The target is a Cyanovirin-N domain-containing protein from Fusarium.

Target sequence: MKTTIFASAAATIIGFTSGTMANHCSWDFYEGPIFRKWLVIGSGVDDIPARCGGFWDGMNNKNFHGACGALTSTNCGKDKNGDMVINFTSLSGCNSGHVESAWWEATKNKFGAIKCK

Starting nanobody (VHH), numbered sequentially along the chain: EVQLLESGGGEVQPGGSLRLSCAASGFIVSTRVLSWYRQAPGKQREWVSTILPNGGLLYAESVKGRFTISRDNAKNTLYLQMSSLRAEDTAVYYCATFLPEPDPSGTNHNRKYWGQGTLVTVKP

Co-folded model of the target and the binder:
């Protein structure tokens, strides 16, 4: 079973609200238990192009010991609502701690932390 | 050119053992995801086991404790040691790998490569 990751269409995960949305992080298995497909959404993030670069740099952390592998199907940018949206596919050894660490490297949690589920 | 060549299939009695091999060329086995799949007659191909680049091992529930996946990096070869074989293990076994390939937009995505398969028959 594969779950399609929607950047801006993830409105059911994020609200088109007049108020502040909480950040979002989720994953689903892809190709059985071999890969994980990730969705990260950050609300109120400034300088999204630089934060995207920082996030990818954070995902290249050698202390992950190759758990995430080479990332594929990558996307990071601003959606139509102004939110930062990150998509990628990793090895299934990649866990929430890895992704949350990369978010911290990119943002220092200035815009809130993420908690992946 | 990426190639995967399975061998080691044959006939075996229930409870017996076989070791399948998958010789790889065109890539280095230690750097990639390597998997075994199987396809019984009239059924869809199903996942059996995977070894990850960092050495992590994954098994389908139906084979846990009976099958062991491994690799020999010097020989660039993947193995599946099968023991306690049952009639329901009868299938053509395929090895597979996933390699990142750029699409026209420059974004990489995983492409799956298959071997030709090797037949394992567990007698009734």
């Amino acid at each position: 079973m594969k779950t399609t990751i929607f950047a801006s269409a993830a409105a059911t995960i994020i609200g088109f609200t007049s108020g502040t949305m909480a950040n979002h992080c989720s994953w689903d298995f892809y190709e059985g238990p071999i890969f994980r497909k990730w969705l990260v959404i950050g609300s109120g993030v400034d300088d999204i192009p630089a934060r995207c670069g920082g996030f990818w740099d954070g995902m290249n952390n050698k202390n992950f010991h190759g758990a995430c592998g080479a990332l594929t199907s990558t996307n990071c940018g601003k959606d139509k609502n102004g939110d930062m949206v990150i998509n990628f596919t990793s090895l299934s050894g990649c866990n929430s701690g890895h992704v949350e660490s990369a978010w911290w490297e990119a943002t220092k949690n200035k815009f809130g932390a993420i908690k992946c589920k | 050119e990426v190639q995967l060549l399975e061998s080691g299939g044959g006939e075996v009695q229930p409870g017996g053992s076989l070791r399948l091999s998958c010789a790889a060329s065109g890539f280095i086995v230690s750097t990639r995801v390597l998997s075994w799949y199987r396809q019984a007659p009239g059924k869809q191909r199903e996942w059996v086991s995977t070894i990850l680049p960092n050495g992590g091992l994954l098994y389908a529930e139906s084979v846990k404790g009976r099958f062991t996946i491994s690799r020999d990096n010097a020989k660039n070869t993947l193995y599946l040691q099968m023991s306690s074989l049952r009639a329901e293990d009868t299938a053509v076994y395929y090895c597979a790998t996933f390699l990142p390939e750029p699409d026209p937009s420059g974004t990489n995505h995983n492409r799956k490569y298959w071997g030709q398969g090797t037949l394992v028959t567990v007698k009734p």

All structures and outcomes here are model predictions, and none comes from an experiment.

## Mutant 1: N108L

Under N108L, the predicted affinity of the binder moves sharply upward. This CDR3 position makes a backbone-to-backbone hydrogen bond with target loop residue S73, whether it holds asparagine or leucine. The gains appear nearby: binder P100 now rests against target T72, and binder H109 touches and hydrogen-bonds to target S73. Leucine may therefore help indirectly, by settling CDR3 against this loop. The mutant becomes the incumbent, the design on which the next swap is made.

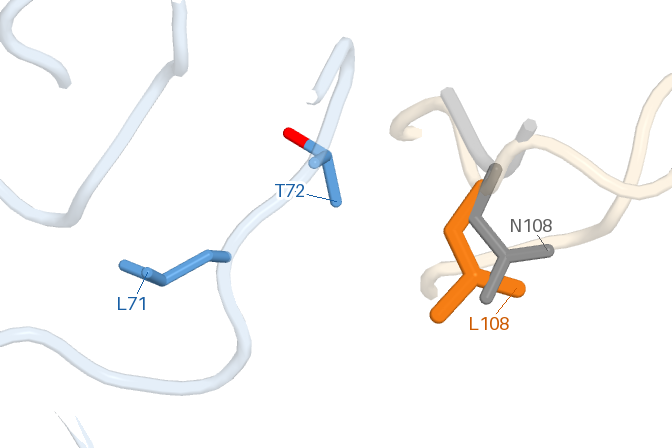
N108L beside target L71 and T72, with the old side chain in gray, the new one in orange and target residues in blue. The close-ups each come from a single predicted structure, whose polar contacts are dashed; the text counts only contacts that most of the models share.

## Mutant 2: T50F

Following T50F, the modelled complex shows impaired binding. In CDR2, T50 lies against target I34. Phenylalanine keeps that contact and reaches target P33, while binder L52 gains contact with target L91. The added contacts do not explain the loss, though the ring may be too bulky to sit comfortably here. The incumbent keeps T50.

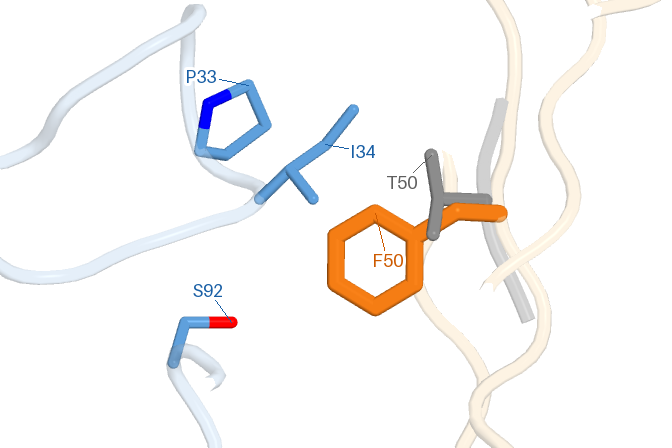
T50F with target P33, I34 and S92.

## Mutant 3: L52Y

With L52Y in place, affinity for the target is expected to increase. The CDR2 leucine only grazes target I34 and S92, whereas tyrosine lies against target I34 and L91 and hydrogen-bonds to the I34 backbone. A ring tipped with a hydroxyl plausibly suits this mix of nonpolar side chains and accessible backbone.

Around it, binder V33 moves from target I34 to F35, framework residue W47 picks up target I34, and binder N54 hydrogen-bonds to the backbone of target H65. Binder P53 loses contact with target L91. The incumbent now carries L52Y and N108L.

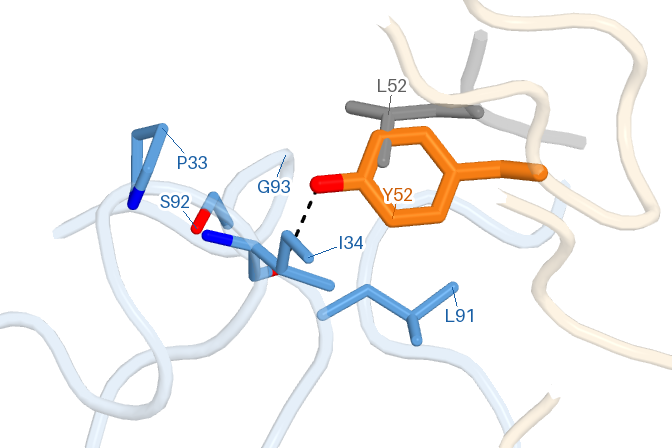
L52Y among target P33, I34, L91, S92 and G93.

## Mutant 4: T50I and Y52D

With T50I and Y52D, the binder is predicted to hold the target far less firmly, and in a different pose. Binder T50 only brushes target I34 in the incumbent, while isoleucine contacts both P33 and I34. Binder D52 meets target G93, giving up the tyrosine's hydrogen bond and its contacts with target I34 and L91. A short, charged side chain seems a poor match for that patch, but the effects of the swaps cannot be separated. Neither is kept.

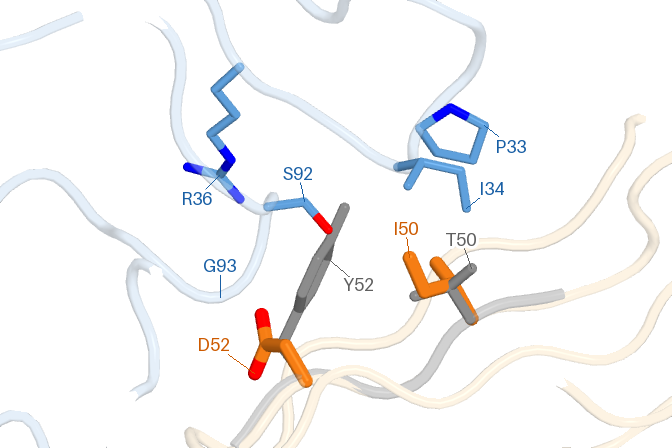
Y52D and T50I near target P33, I34, R36, S92 and G93, with the old binder laid onto the new pose.

## Mutant 5: F98N

Under F98N, computed affinity drops steeply. In CDR3, F98 sits against target E31, I34 and F35, while asparagine touches target L91 instead. The pose shifts: binder Y52 trades its hydrogen bond to the target I34 backbone for one to P33, and binder V33 and W47 lose target F35 and I34, respectively. The large ring probably anchors the interface in a way that a small polar amide cannot. F98 stays.

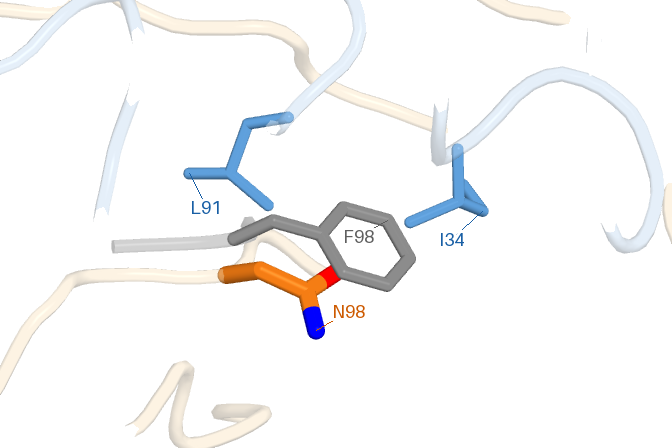
F98N near target I34 and L91, with the old binder superimposed on the new pose.

## Mutant 6: V33F

Following V33F, the complex is predicted to show severely impaired binding. The CDR1 valine contacts target F35 in the incumbent. The mutant cannot be placed reliably on the target, so there are no new contacts to interpret. One possibility is that a ring overfills a space suited to valine. The incumbent stands.

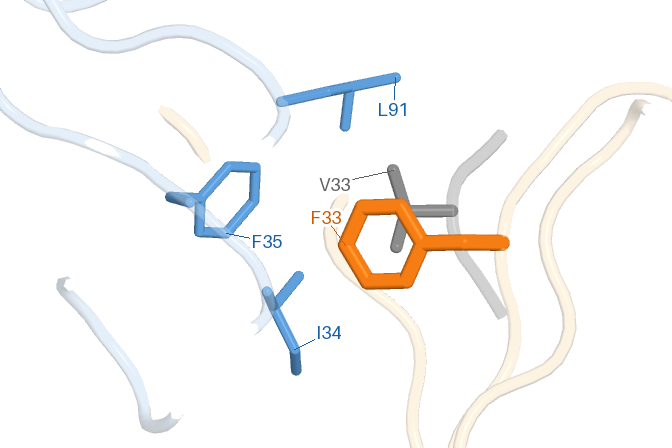
V33F with target I34, F35 and L91.

## Mutant 7: H109E

In the case of H109E, predicted affinity stays about where it is. Histidine and glutamate at this CDR3 position both touch target S73 and hydrogen-bond to it. A serine hydroxyl can pair with either side chain, which may explain why the added charge matters little. The incumbent keeps H109.

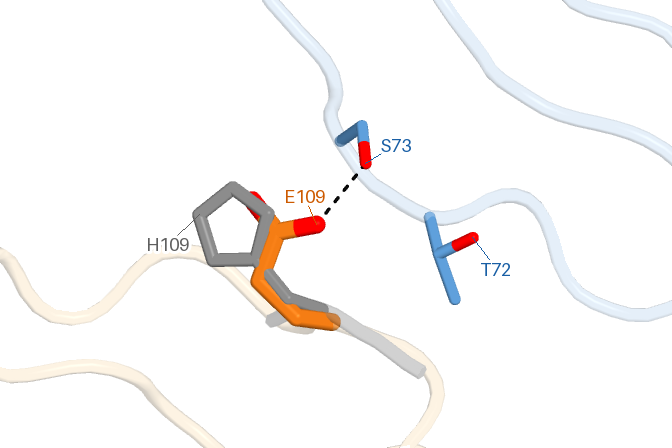
H109E beside target T72 and S73.

## Mutant 8: F98M

With F98M, the modelled binder holds the target much less firmly. Methionine still reaches target I34 and F35, but it exchanges target E31 for L91, and the binder adopts a different pose. Taken with F98N, this suggests that nonpolar character alone is not enough and that the flat, rigid ring helps set the binding orientation. The swap is dropped.

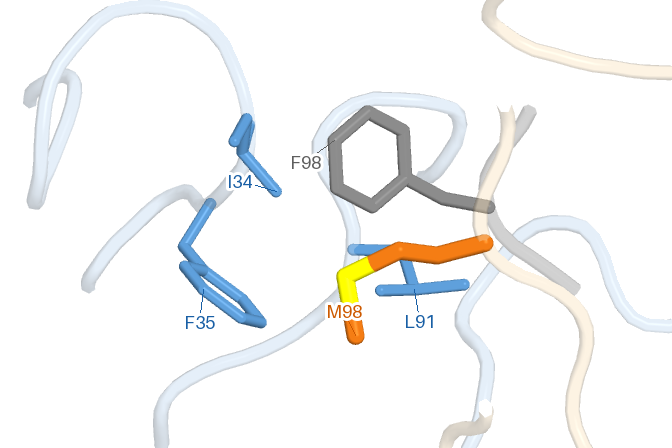
F98M near target I34, F35 and L91, with the old binder laid onto the new pose.

## Mutant 9: Y52K

Under Y52K, the binder's predicted affinity moves far downward. Lysine merely skims target G93, replacing neither the tyrosine's contacts with target I34 and L91 nor its hydrogen bond. Binder V33 also loses target F35, and binder N54 loses its bond to the target H65 backbone. A flexible, charged chain apparently cannot support these neighbours as the ring does. Y52 stays.

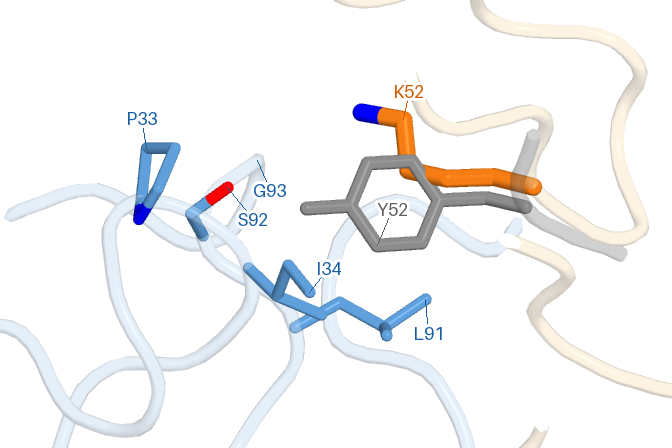
Y52K among target P33, I34, L91, S92 and G93.

## Mutant 10: Y52R

Following Y52R, computed binding is greatly impaired. No dependable pose emerges, so the arginine's contacts are unknown. As with lysine, a likely difficulty is that a charged group replaces a ring lying against the nonpolar target residues I34 and L91. The incumbent is unchanged.

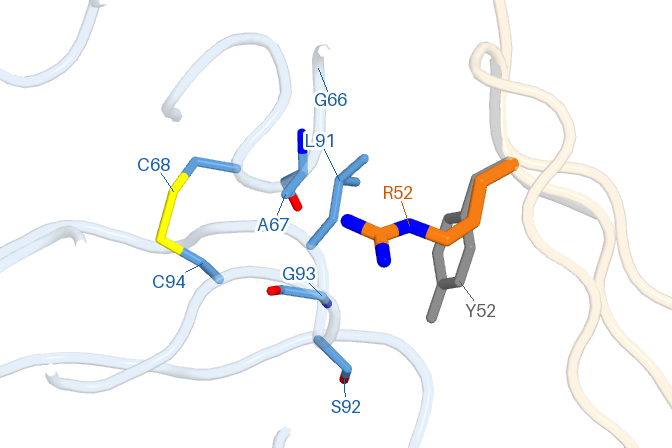
Y52R laid onto the earlier design's pose, with target residues including G66, A67, L91, S92 and G93.

## Mutant 11: T50M and L108S

When T50M and L108S are combined, affinity is expected to decrease greatly. Methionine turns the threonine's light touch on target I34 into contact with both P33 and I34, and binder S108 retains the backbone bond to target S73. However, binder Y52 loses its hydrogen bond to target I34, binder W47 loses I34 too, and binder V33 moves from target F35 to I34 and L91. Extra bulk at position 50 may disturb CDR2, or serine may undo the benefit of leucine, but neither swap is isolated. Both are dropped.

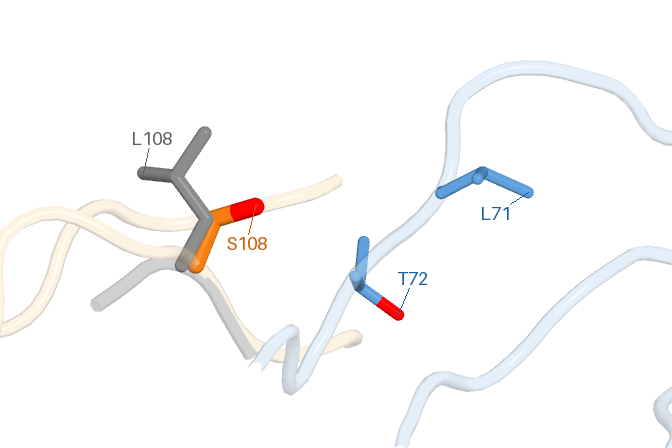
The L108S swap beside target L71 and T72.

## Mutant 12: R32S and H109E

With R32S and H109E, the binder is predicted to hold the target more firmly. Position 32 in CDR1 makes no consistent target contact as either arginine or serine, and binder E109 keeps the histidine's contact and hydrogen bond with target S73. Because H109E alone changes little on the same incumbent, the gain probably depends on R32S, by itself or together with the glutamate. The contacts do not show why. Both swaps pass into the incumbent.

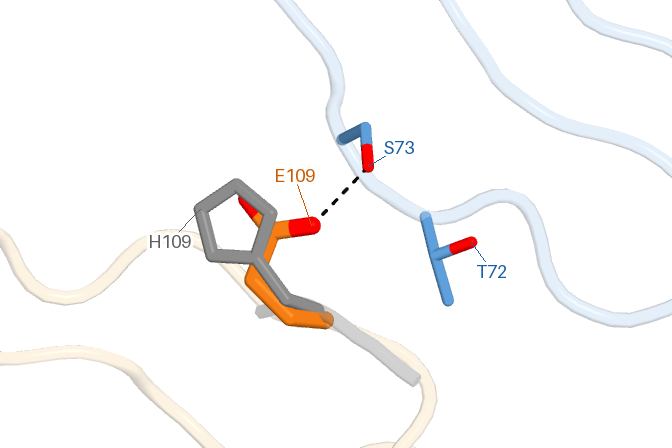
The H109E swap with target T72 and S73.

## Mutant 13: N110I

Under N110I, modelled affinity hardly moves. In CDR3, N110 lies against target F35 and T72 and hydrogen-bonds to T72. Isoleucine keeps both contacts without the bond. Either that bond contributes little, or a more nonpolar surface against target F35 makes up for it. The incumbent keeps N110.

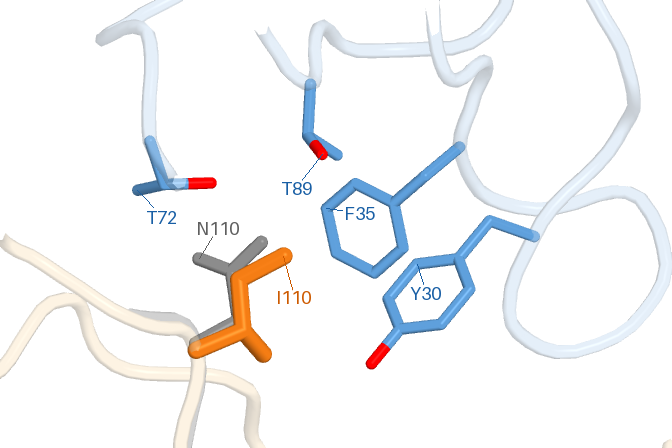
N110I among target Y30, F35, T72 and T89.

## Mutant 14: Y52W and E109F

Following Y52W and E109F, the complex shows much weaker predicted binding. Tryptophan preserves the tyrosine's contacts and hydrogen bond and also reaches target S92. Binder F109 still touches target S73, but its side chain cannot hydrogen-bond to it. Meanwhile, binder W47 and T50 lose target I34, and binder V33 leaves target F35 for I34 and L91. The larger ring at 52 may displace its neighbours, and the lost bond at 109 may also count, but their shares are unknown. Neither swap is kept.

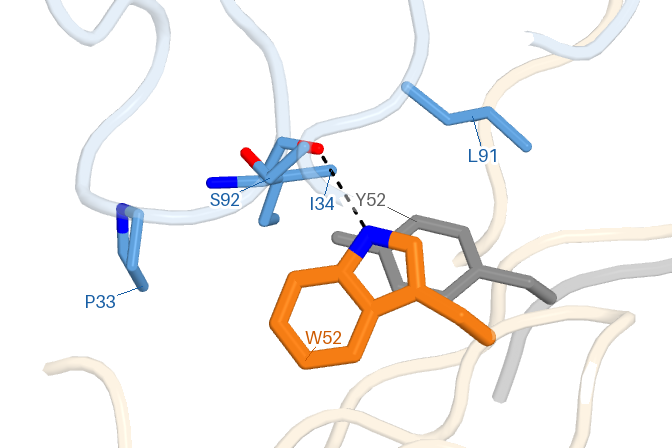
The Y52W swap with target P33, I34, L91 and S92.

## Mutant 15: Y52F and T107H

Given Y52F and T107H together, affinity is predicted to decrease. Phenylalanine stays against target I34 and L91 but lacks the hydroxyl to bond with the I34 backbone. In CDR3, T107 contacts target S73, whereas histidine only grazes target T74. Binder V33 and P53 gain target L91, but binder V33, W47 and N54 lose their respective links to target F35, I34 and H65. This fits a role for the tyrosine hydroxyl, although T107H could also be responsible. The incumbent stands.

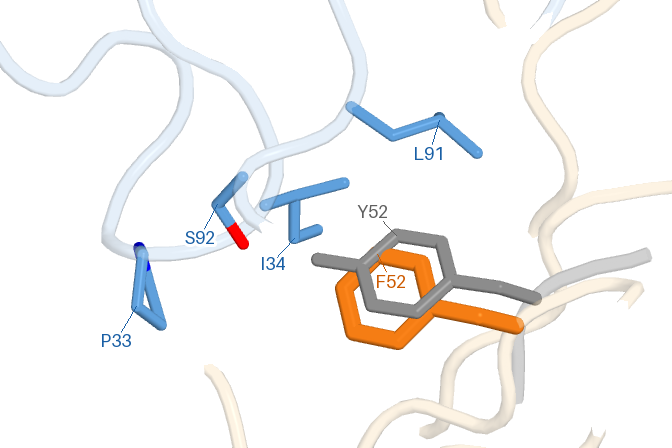
The Y52F swap with target P33, I34, L91 and S92.

## Mutant 16: N110D

With N110D, the binder is computed to hold the target less firmly. Aspartate keeps the asparagine's contacts with target F35 and T72, including the hydrogen bond to T72, but binder T107 loses target S73. Since isoleucine is tolerated here, the likely cost is a negative charge partly shielded from water beside the target's aromatic ring. N110 stays.

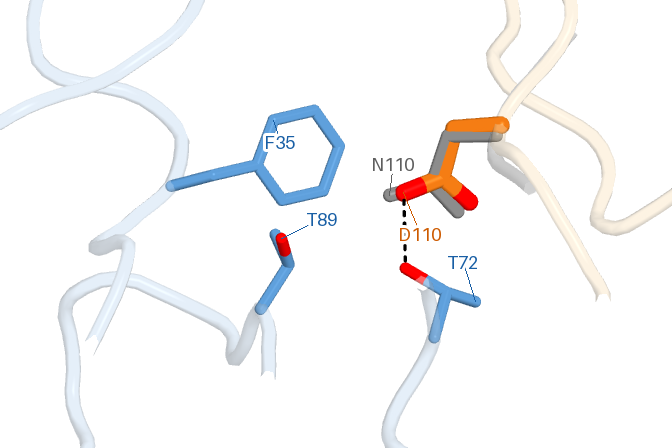
N110D beside target F35, T72 and T89.

## The final design

The best design in the series is mutant 12, which carries R32S, L52Y, N108L and H109E. It is predicted to bind far better than the starting nanobody, and its interface is modelled with confidence.

Final sequence: EVQLLESGGGEVQPGGSLRLSCAASGFIVSTSVLSWYRQAPGKQREWVSTIYPNGGLLYAESVKGRFTISRDNAKNTLYLQMSSLRAEDTAVYYCATFLPEPDPSGTLENRKYWGQGTLVTVKP

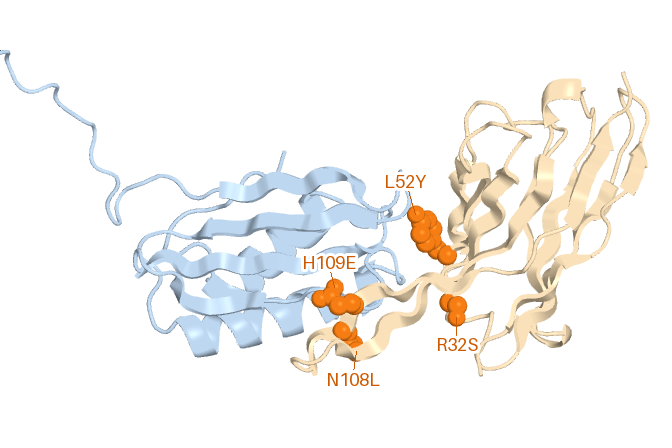
The whole final complex, with the target in pale blue, the binder in pale orange and the side chains that differ from the start as orange spheres.

## What this target wants

The predictions favor aromatic side chains around the target's nonpolar I34, F35 and L91. Binder position 98 does best with phenylalanine, and position 52 with tyrosine, which both covers target side chains and bonds to the backbone. Beside them, compact residues are preferred at binder V33 and T50. Binder W47 and L58 cover target P33, binder N54 bonds to the target H65 backbone, and binder K112 forms a salt bridge with target E31, though no swap tests these positions.

Along target T72 and S73, the predictions favor leucine at binder 108, a hydrogen-bonding residue such as histidine or glutamate at 109, and an uncharged one such as asparagine or isoleucine at 110. Serine is preferred to arginine at binder 32, at least alongside E109, despite making no lasting contact.

The changes they disfavor in the binder are a charge at 52, aspartate at 110, loss of the ring at 98, and a bulky ring at 33 or 50. Added contact alone is a poor guide, since several mutants touch more of the target at the swapped position and are still predicted to bind less well.